A nanobody against the ADP-ribose pyrophosphatase YjhB of Aestuariispira insulae, a NUDIX enzyme, faces a chemically mixed site. Aromatic rings lie among acidic and basic side chains, spread over strands and loops, so the binder must cover nonpolar surface without stranding charges away from water. All structures and effects on binding described here come from computational prediction, not from experiment.

Target sequence: MIMADGERFKLPASVFVMAREAGRVLLLRRNNTGWMDGHFSLPAGRIKGGETLVSAARRELEEETSLVAKESALFLAHVLHSRNEDGQEWTGYFFECSRFDGSPYLNEPNKHDRLGWYEADQYPSPLVPYVAQALSAIRCSQPFSAYGWAATG

Starting nanobody: QVQLQESGGGLVQAGGSLRLSCTVSGRTTNPNAMGWFRQAAGKGREFVAAMNRKTDKTYHTDSVKGRFTISKDSAKNTMYLQMNSLKPEDTAVYYCAHIFFADSPDLEDDVTNWGQGTQVTVSS

The two are predicted to dock like this:
């Protein structure tokens, strides 16, 4: 049987920005989003067609924090392939950025209620679990990881 | 293709109640969550409530906790939002949504299908 007229498998992409200053990482606490509220995460969002991954990362950083970075200051540090308990898959692209303008501010206060700079050995608890995995992988210079793939871990 | 049809909106006095319905038709890819968002005039769309369809866990934005209840009727392929103790700030167009729940940083980014919307107006 040929699957030529069926829908192709689609893999959503999200971008994350690990903004760094003096060895600290910018984290935001989720609130009123409906998922993982109370957990800390990175500036992040889904890509929106018609933009590159690095353009999306720059956009999400500015939209959520007011920090403005040139695309040339954003470097891909990690790719995470996630599968949730319902079998839904997505790919996360984690960019590192240590050069930017402005001071961070909660630009989406209806979606985040706390923002701060944290040392890598003193990250606040709880972190969104896939963010915690990615931050750990970045520290160990691992370019890829899988999250939520039981038995292969 | 999936179609979502909202109903049950209208005008109500502050303190009143409404129940919104969202009926799902067409073949679905079985998204693991459904929910409600709302958009007041001149504002961005915001999350209201959602339900994970496998675990039945429900989620509500803080401003509606204790007043709004999300539920489902699987036999009728329908999701409900019971809205009690309505306030003027609840005035908005309410949208039903299928959500590809993939641990997105922003739940709205995981919406795969939107309804057409139903107006809820709460007068003081």
């Amino acid at each position: 049987m040929i699957m030529a007229d069926g829908e192709r498998f689609k893999l959503p992409a999200s971008v994350f920005v690990m903004a760094r200053e003096a060895g600290r990482v910018l984290l935001l606490r989720r609130n009123n989003t409906g998922w993982m509220d109370g957990h800390f995460s990175l500036p992040a969002g889904r890509i929106k067609g018609g933009e590159t991954l690095v353009s999306a990362a720059r956009r999400e950083l500015e939209e959520e924090t007011s920090l403005v970075a040139k695309e040339s200051a954003l470097f891909l540090a990690h790719v995470l392939h996630s599968r949730n308990e319902d079998g839904q898959e997505w790919t996360g692209y984690f960019f590192e950025c240590s050069r930017f303008d402005g001071s961070p501010y909660l630009n989406e206060p209806n979606k985040h209620d706390r923002l701060g700079w944290y040392e890598a050995d003193q990250y606040p608890s709880p972190l969104v679990p896939y963010v915690a995995q990615a931050l750990s992988a970045i520290r160990c210079s691992q370019p890829f990881s899988a999250y939520g793939w039981a038995a292969t871990g | 293709q999936v179609q979502l049809q909202e109903s049950g909106g209208g005008l109500v006095q502050a303190g009143g109640s409404l129940r919104l319905s969202c009926t799902v038709s067409g073949r679905t890819t079985n998204p693991n969550a459904m929910g409600w968002f709302r958009q007041a005039a001149g504002k961005g769309r915001e999350f209201v409530a959602a339900m994970n369809r496998k675990t039945d866990k429900t989620y509500h934005t803080d401003s509606v906790k204790g007043r709004f209840t999300i539920s489902k009727d699987s036999a009728k392929n329908t999701m409900y939002l019971q809205m009690n103790s309505l306030k003027p700030e609840d005035t908005a167009v309410y949208y039903c949504a299928h959500i590809f729940f993939a641990d997105s940083p922003d739940l709205e980014d995981d919406v795969t299908n939107w309804g057409q919307g139903t107006q809820v107006t709460v007068s003081s």

Residues are numbered sequentially along each chain, not by an antibody scheme. Every replacement is in the binder.

## Mutant 1: S104D + D109V

In CDR3, S104 only grazes target R30, W35, R46 and Y130, while D109 lies against target R46 and hydrogen-bonds to its backbone. In predicted binding, the pair is a step backward from the starting design. No reliable pose emerges. Valine cannot make the side-chain hydrogen bond, and aspartate may fit poorly at 104, but the two effects cannot be separated.

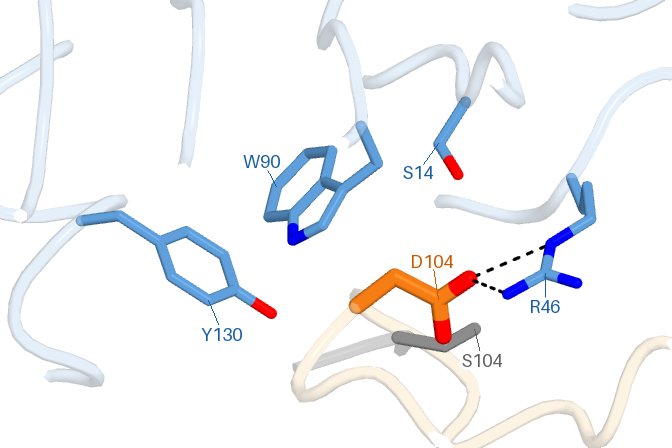
S104D near target S14, R46, W90 and Y130, with the old side chain gray, the new one orange and target residues blue. In every panel, a dashed line is a polar contact in that particular model; some don't hold up in repeat predictions, and the text doesn't count them.

## Mutant 2: S104G + L107F

The lightly engaged S104 changes again, together with L107, which rests on target G34. These replacements make the binder stickier toward the target in the model, and both are carried forward. G104 brushes target W35, F107 brushes target T33 and G34, and binder T61 loses its hydrogen bond to target N32. Such sparse contacts do not explain the gain, although later models of this loop place F107 against W35.

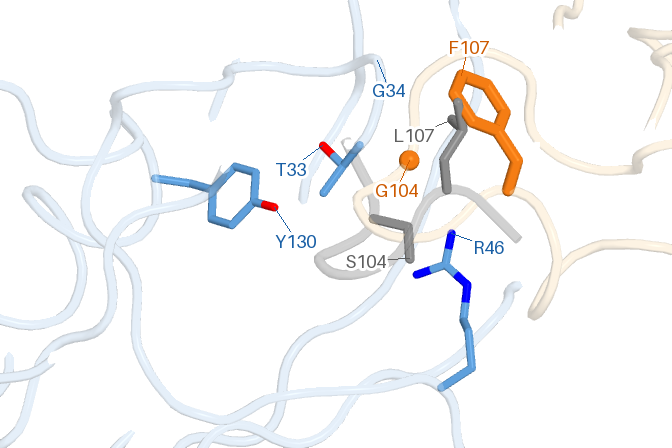
S104G + L107F with target T33, G34, R46 and Y130.

## Mutant 3: T55D + D106T

T55 in CDR2 is at the edge of target D86, and D106 in CDR3 forms a salt bridge with target K111. The pair is likely a major setback and gives no dependable pose. It removes an attraction to lysine and brings an acid near another acid, and either could be responsible.

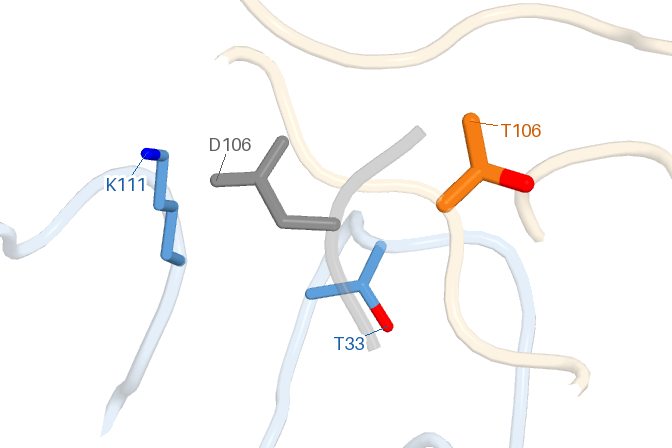
D106T with target T33 and K111.

## Mutant 4: N52S + P105M

N52 in CDR2 hydrogen-bonds to target D86, and the backbone of P105 to target R30. The mutant is predicted to engage the target more tightly than the best design so far, and both replacements are kept. S52 has only slight contact with D86 here, while M105 retains the backbone bond and lies against target F16. A long, flexible, nonpolar side chain plausibly suits that ring, although neither replacement is tested alone.

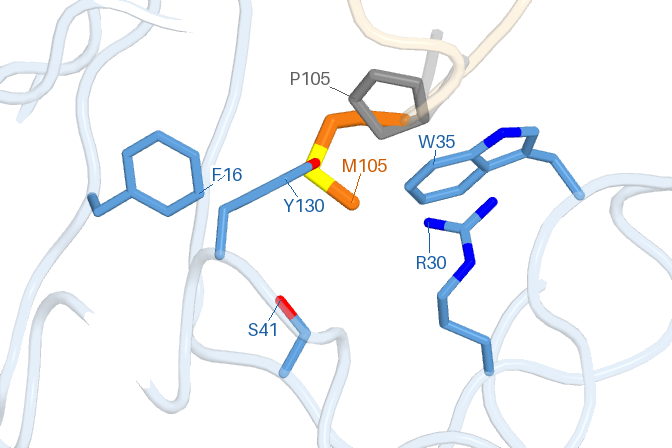
P105M with target F16, R30, W35, S41 and Y130.

## Mutant 5: Y59T + D103N

Y59 in CDR2 rests on target W35, and D103 in CDR3 on target W90. For computed binding, this is a step down from the best design so far. T59 now meets target G34, and N103 shifts to target W35 and N84. Both original tryptophan contacts disappear, and the new ones apparently do not compensate.

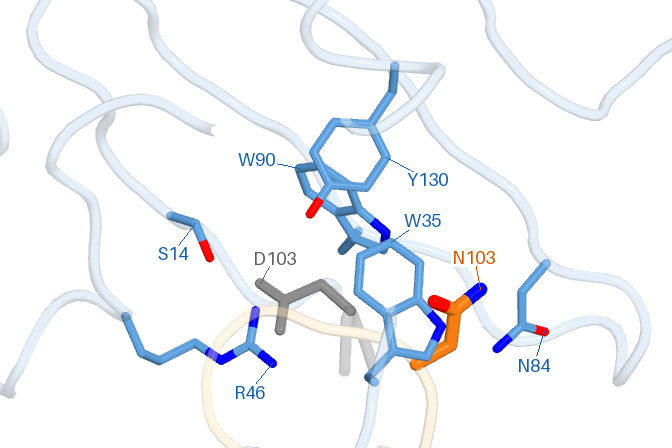
D103N with target S14, W35, R46, N84, W90 and Y130.

## Mutant 6: F107L

F107, which lies against target W35, reverts to leucine. This leaves the binder less sticky in the prediction. L107 merely skims target T33. The lone replacement shows that phenylalanine contributes, probably because its broad ring covers tryptophan surface that leucine misses.

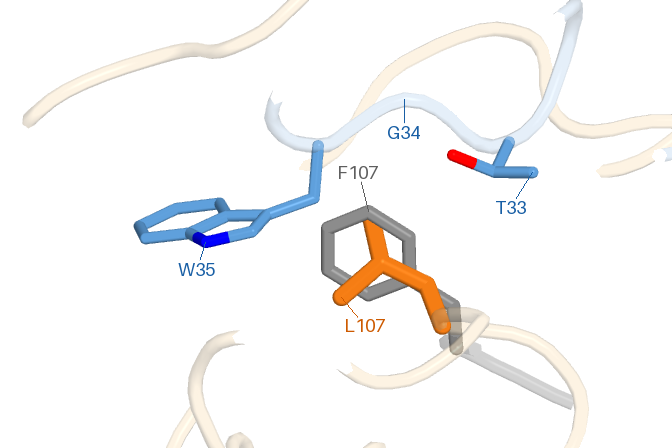
F107L with target T33, G34 and W35.

## Mutant 7: K57H + A102E

K57 in CDR2 forms a salt bridge with target E85. A102 in CDR3 sits against target W90, its backbone hydrogen-bonded to target N84. The prediction is a severe setback, with no credible pose. Histidine, mostly uncharged at neutral pH, is a poor substitute in a salt bridge, and glutamate may be costly to bury beside W90. The loss cannot be assigned to either alone.

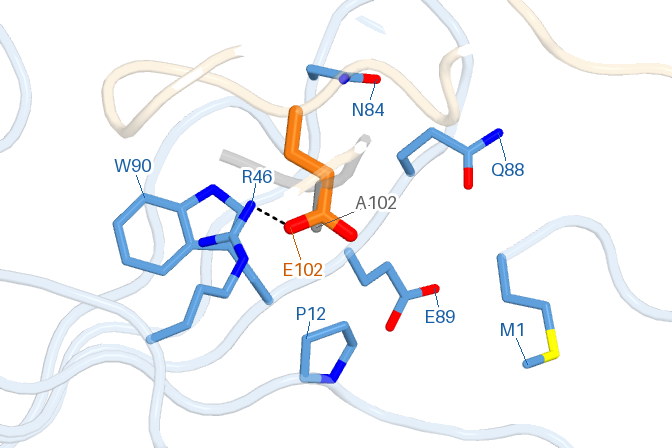
A102E with target P12, R46, N84, Q88 and W90.

## Mutant 8: Y59R

Arginine replaces the tyrosine that rests on target W35. This binder is expected to hold the target less tightly than the best design so far. R59 forms a salt bridge with target E85 but gives up W35. Ring packing seems to be worth more here than the new ion pair, which must compete with water.

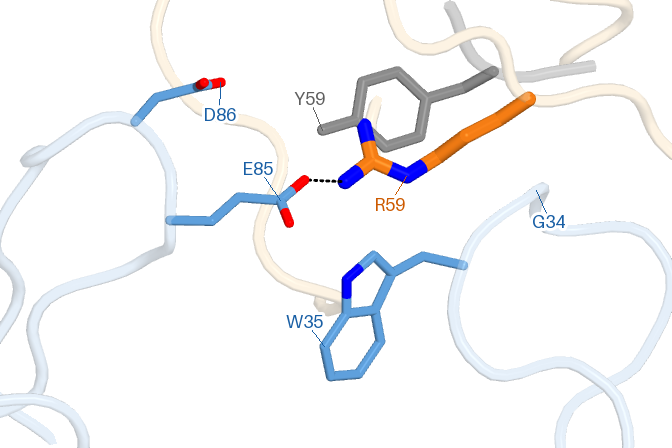
Y59R with target G34, W35, E85 and D86.

## Mutant 9: F100M + G104S

In CDR3, F100 leans on target P12, and the G104 backbone hydrogen-bonds to target R30. In modelled binding, the pair brings neither gain nor loss and is not kept. M100 makes a backbone hydrogen bond to target Q88, binder F101 takes over P12, and S104 only grazes R30 and W35. The loop appears to exchange contacts for others of similar value.

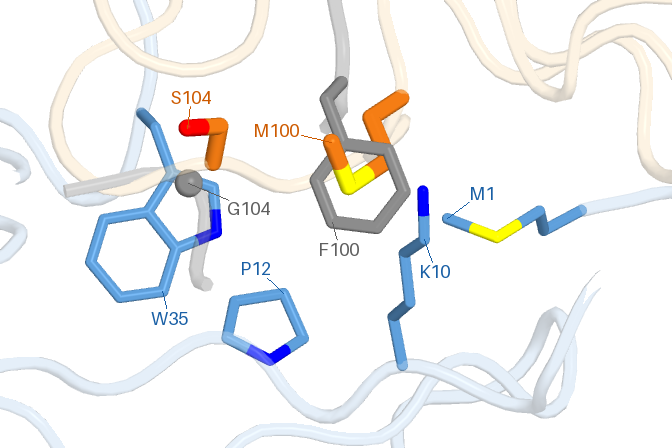
F100M + G104S with target M1, K10, P12 and W35.

## Mutant 10: A102M + D103I

Both A102 and D103 touch target W90, and the A102 backbone bonds to target N84. The replacements leave the binder no more or less sticky in the model, so they are set aside. The M102 backbone bonds to target N84 and Q88, while I103 lies against target P12 and W90. There is evidently room for larger nonpolar groups, but no apparent net reward.

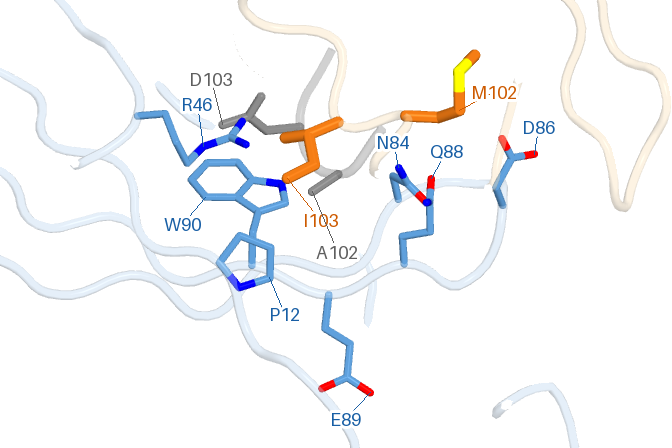
A102M + D103I with target P12, N84, Q88 and W90.

## Mutant 11: F107G

Glycine removes the side chain that covers target W35. This is likely a large setback, and no trustworthy pose remains. The predicted order at 107 is thus phenylalanine, leucine, glycine, consistent with a need for nonpolar bulk. Glycine may also loosen the loop.

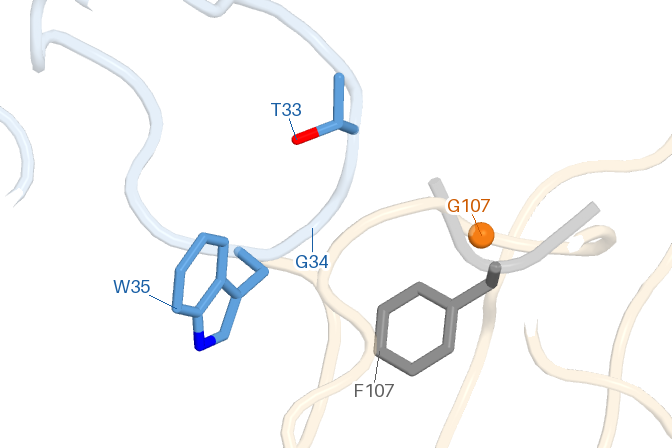
F107G with target T33, G34 and W35.

## Mutant 12: F100E

An acid replaces the ring that leans on target P12. The binder bearing F100E is predicted to grip more tightly and becomes the best design so far. E100 makes only glancing contact with target Q88, so direct contacts do not account for the gain. A water-exposed position or long-range attraction to target K10 might favor glutamate, but no salt bridge is seen.

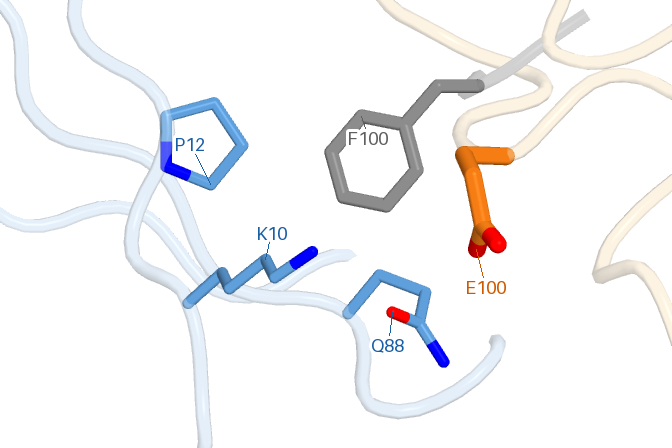
F100E with target K10, P12 and Q88.

## Mutant 13: F101Q

F101 in CDR3 now supplies the contact with target P12. In terms of predicted binding, F101Q is a step backward. Q101 still touches P12, but binder M105 leaves target A44, and binder D62 and S63 lose their backbone bonds to target N32, despite new hydrogen bonds elsewhere. An aromatic face probably suits proline better than an amide does and may steady the whole pose.

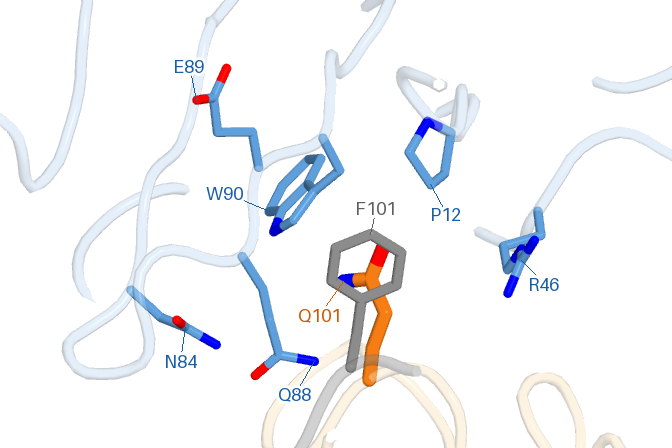
F101Q with target P12, N84, Q88 and W90.

## Mutant 14: P31I + A102T

P31 in CDR1 has no persistent target contact, and A102 now only skims target N84. The pair leaves computed stickiness about unchanged and is not retained. I31 likewise makes no steady contact. T102 hydrogen-bonds to target N84 and Q88, while binder M105 loses target G45. The new bonds may simply replace bonds to water.

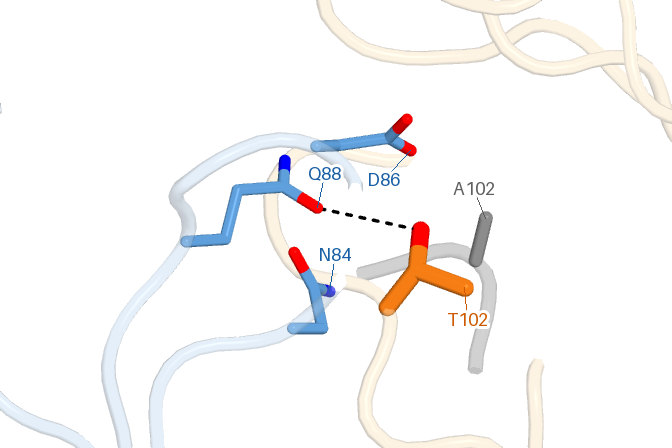
A102T with target N84, D86 and Q88.

## Mutant 15: Y59F + F107L

Both Y59 and F107 lie against target W35. Replacing them together is likely a major setback. F59 keeps that contact, but L107 has no lasting partner, and binder D62 and S63 lose their backbone bonds to target N32. F107L is already unfavorable alone in mutant 6. The missing tyrosine hydroxyl may add to the cost, but Y59F is not tested separately.

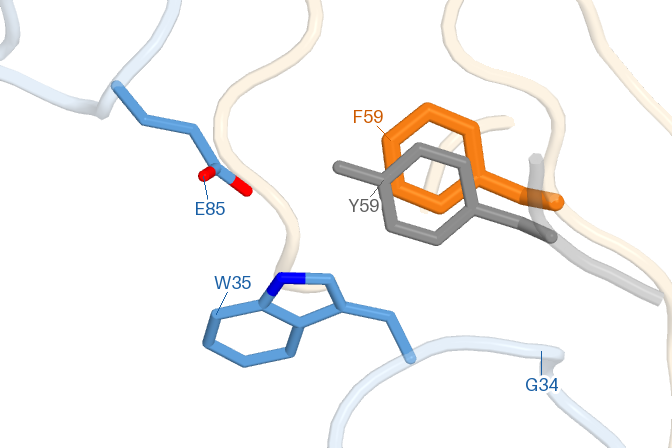
Y59F with target G34, W35 and E85.

## The resulting design

The best design overall is mutant 12, which carries N52S + F100E + S104G + P105M + L107F. Its predicted binding is far better than that of the starting design, although the modelled interface is only moderately certain.

Final nanobody: QVQLQESGGGLVQAGGSLRLSCTVSGRTTNPNAMGWFRQAAGKGREFVAAMSRKTDKTYHTDSVKGRFTISKDSAKNTMYLQMNSLKPEDTAVYYCAHIEFADGMDFEDDVTNWGQGTQVTVSS

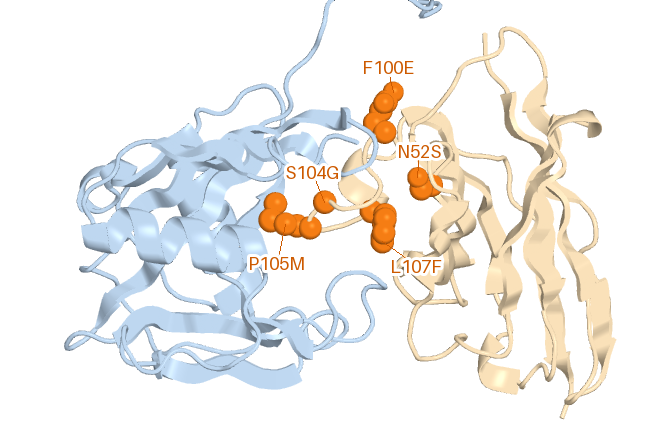
The final complex, with the target pale blue, the binder pale orange and side chains that differ from the start as orange spheres.

## What the target asks of a binder

The predictions favor aromatic side chains at three binder positions: F107 and Y59 against target W35, and F101 against target P12. Methionine at 105 lies against target F16, A44 and G45, although its benefit is seen only together with N52S. Glutamate is preferred to phenylalanine at 100.

Around this core, binder D106 and D110 pair with target K111 and R46, D109 also rests on R46, and S52 and K54 meet target D86. Framework residues F47 and T61 to S63 hold the target loop from N32 to G34. These contacts are worth preserving, though none is tested singly. Position 102 tolerates alanine, methionine or threonine in the combinations tried.

The models argue against shrinking 107, putting an amide at 101, or trading the ring at 59 for a salt bridge. Acids at 55, 102 and 104 call for caution, as does removing K57, D106 or D109, since each change appears only in a pair that loses a reliable pose.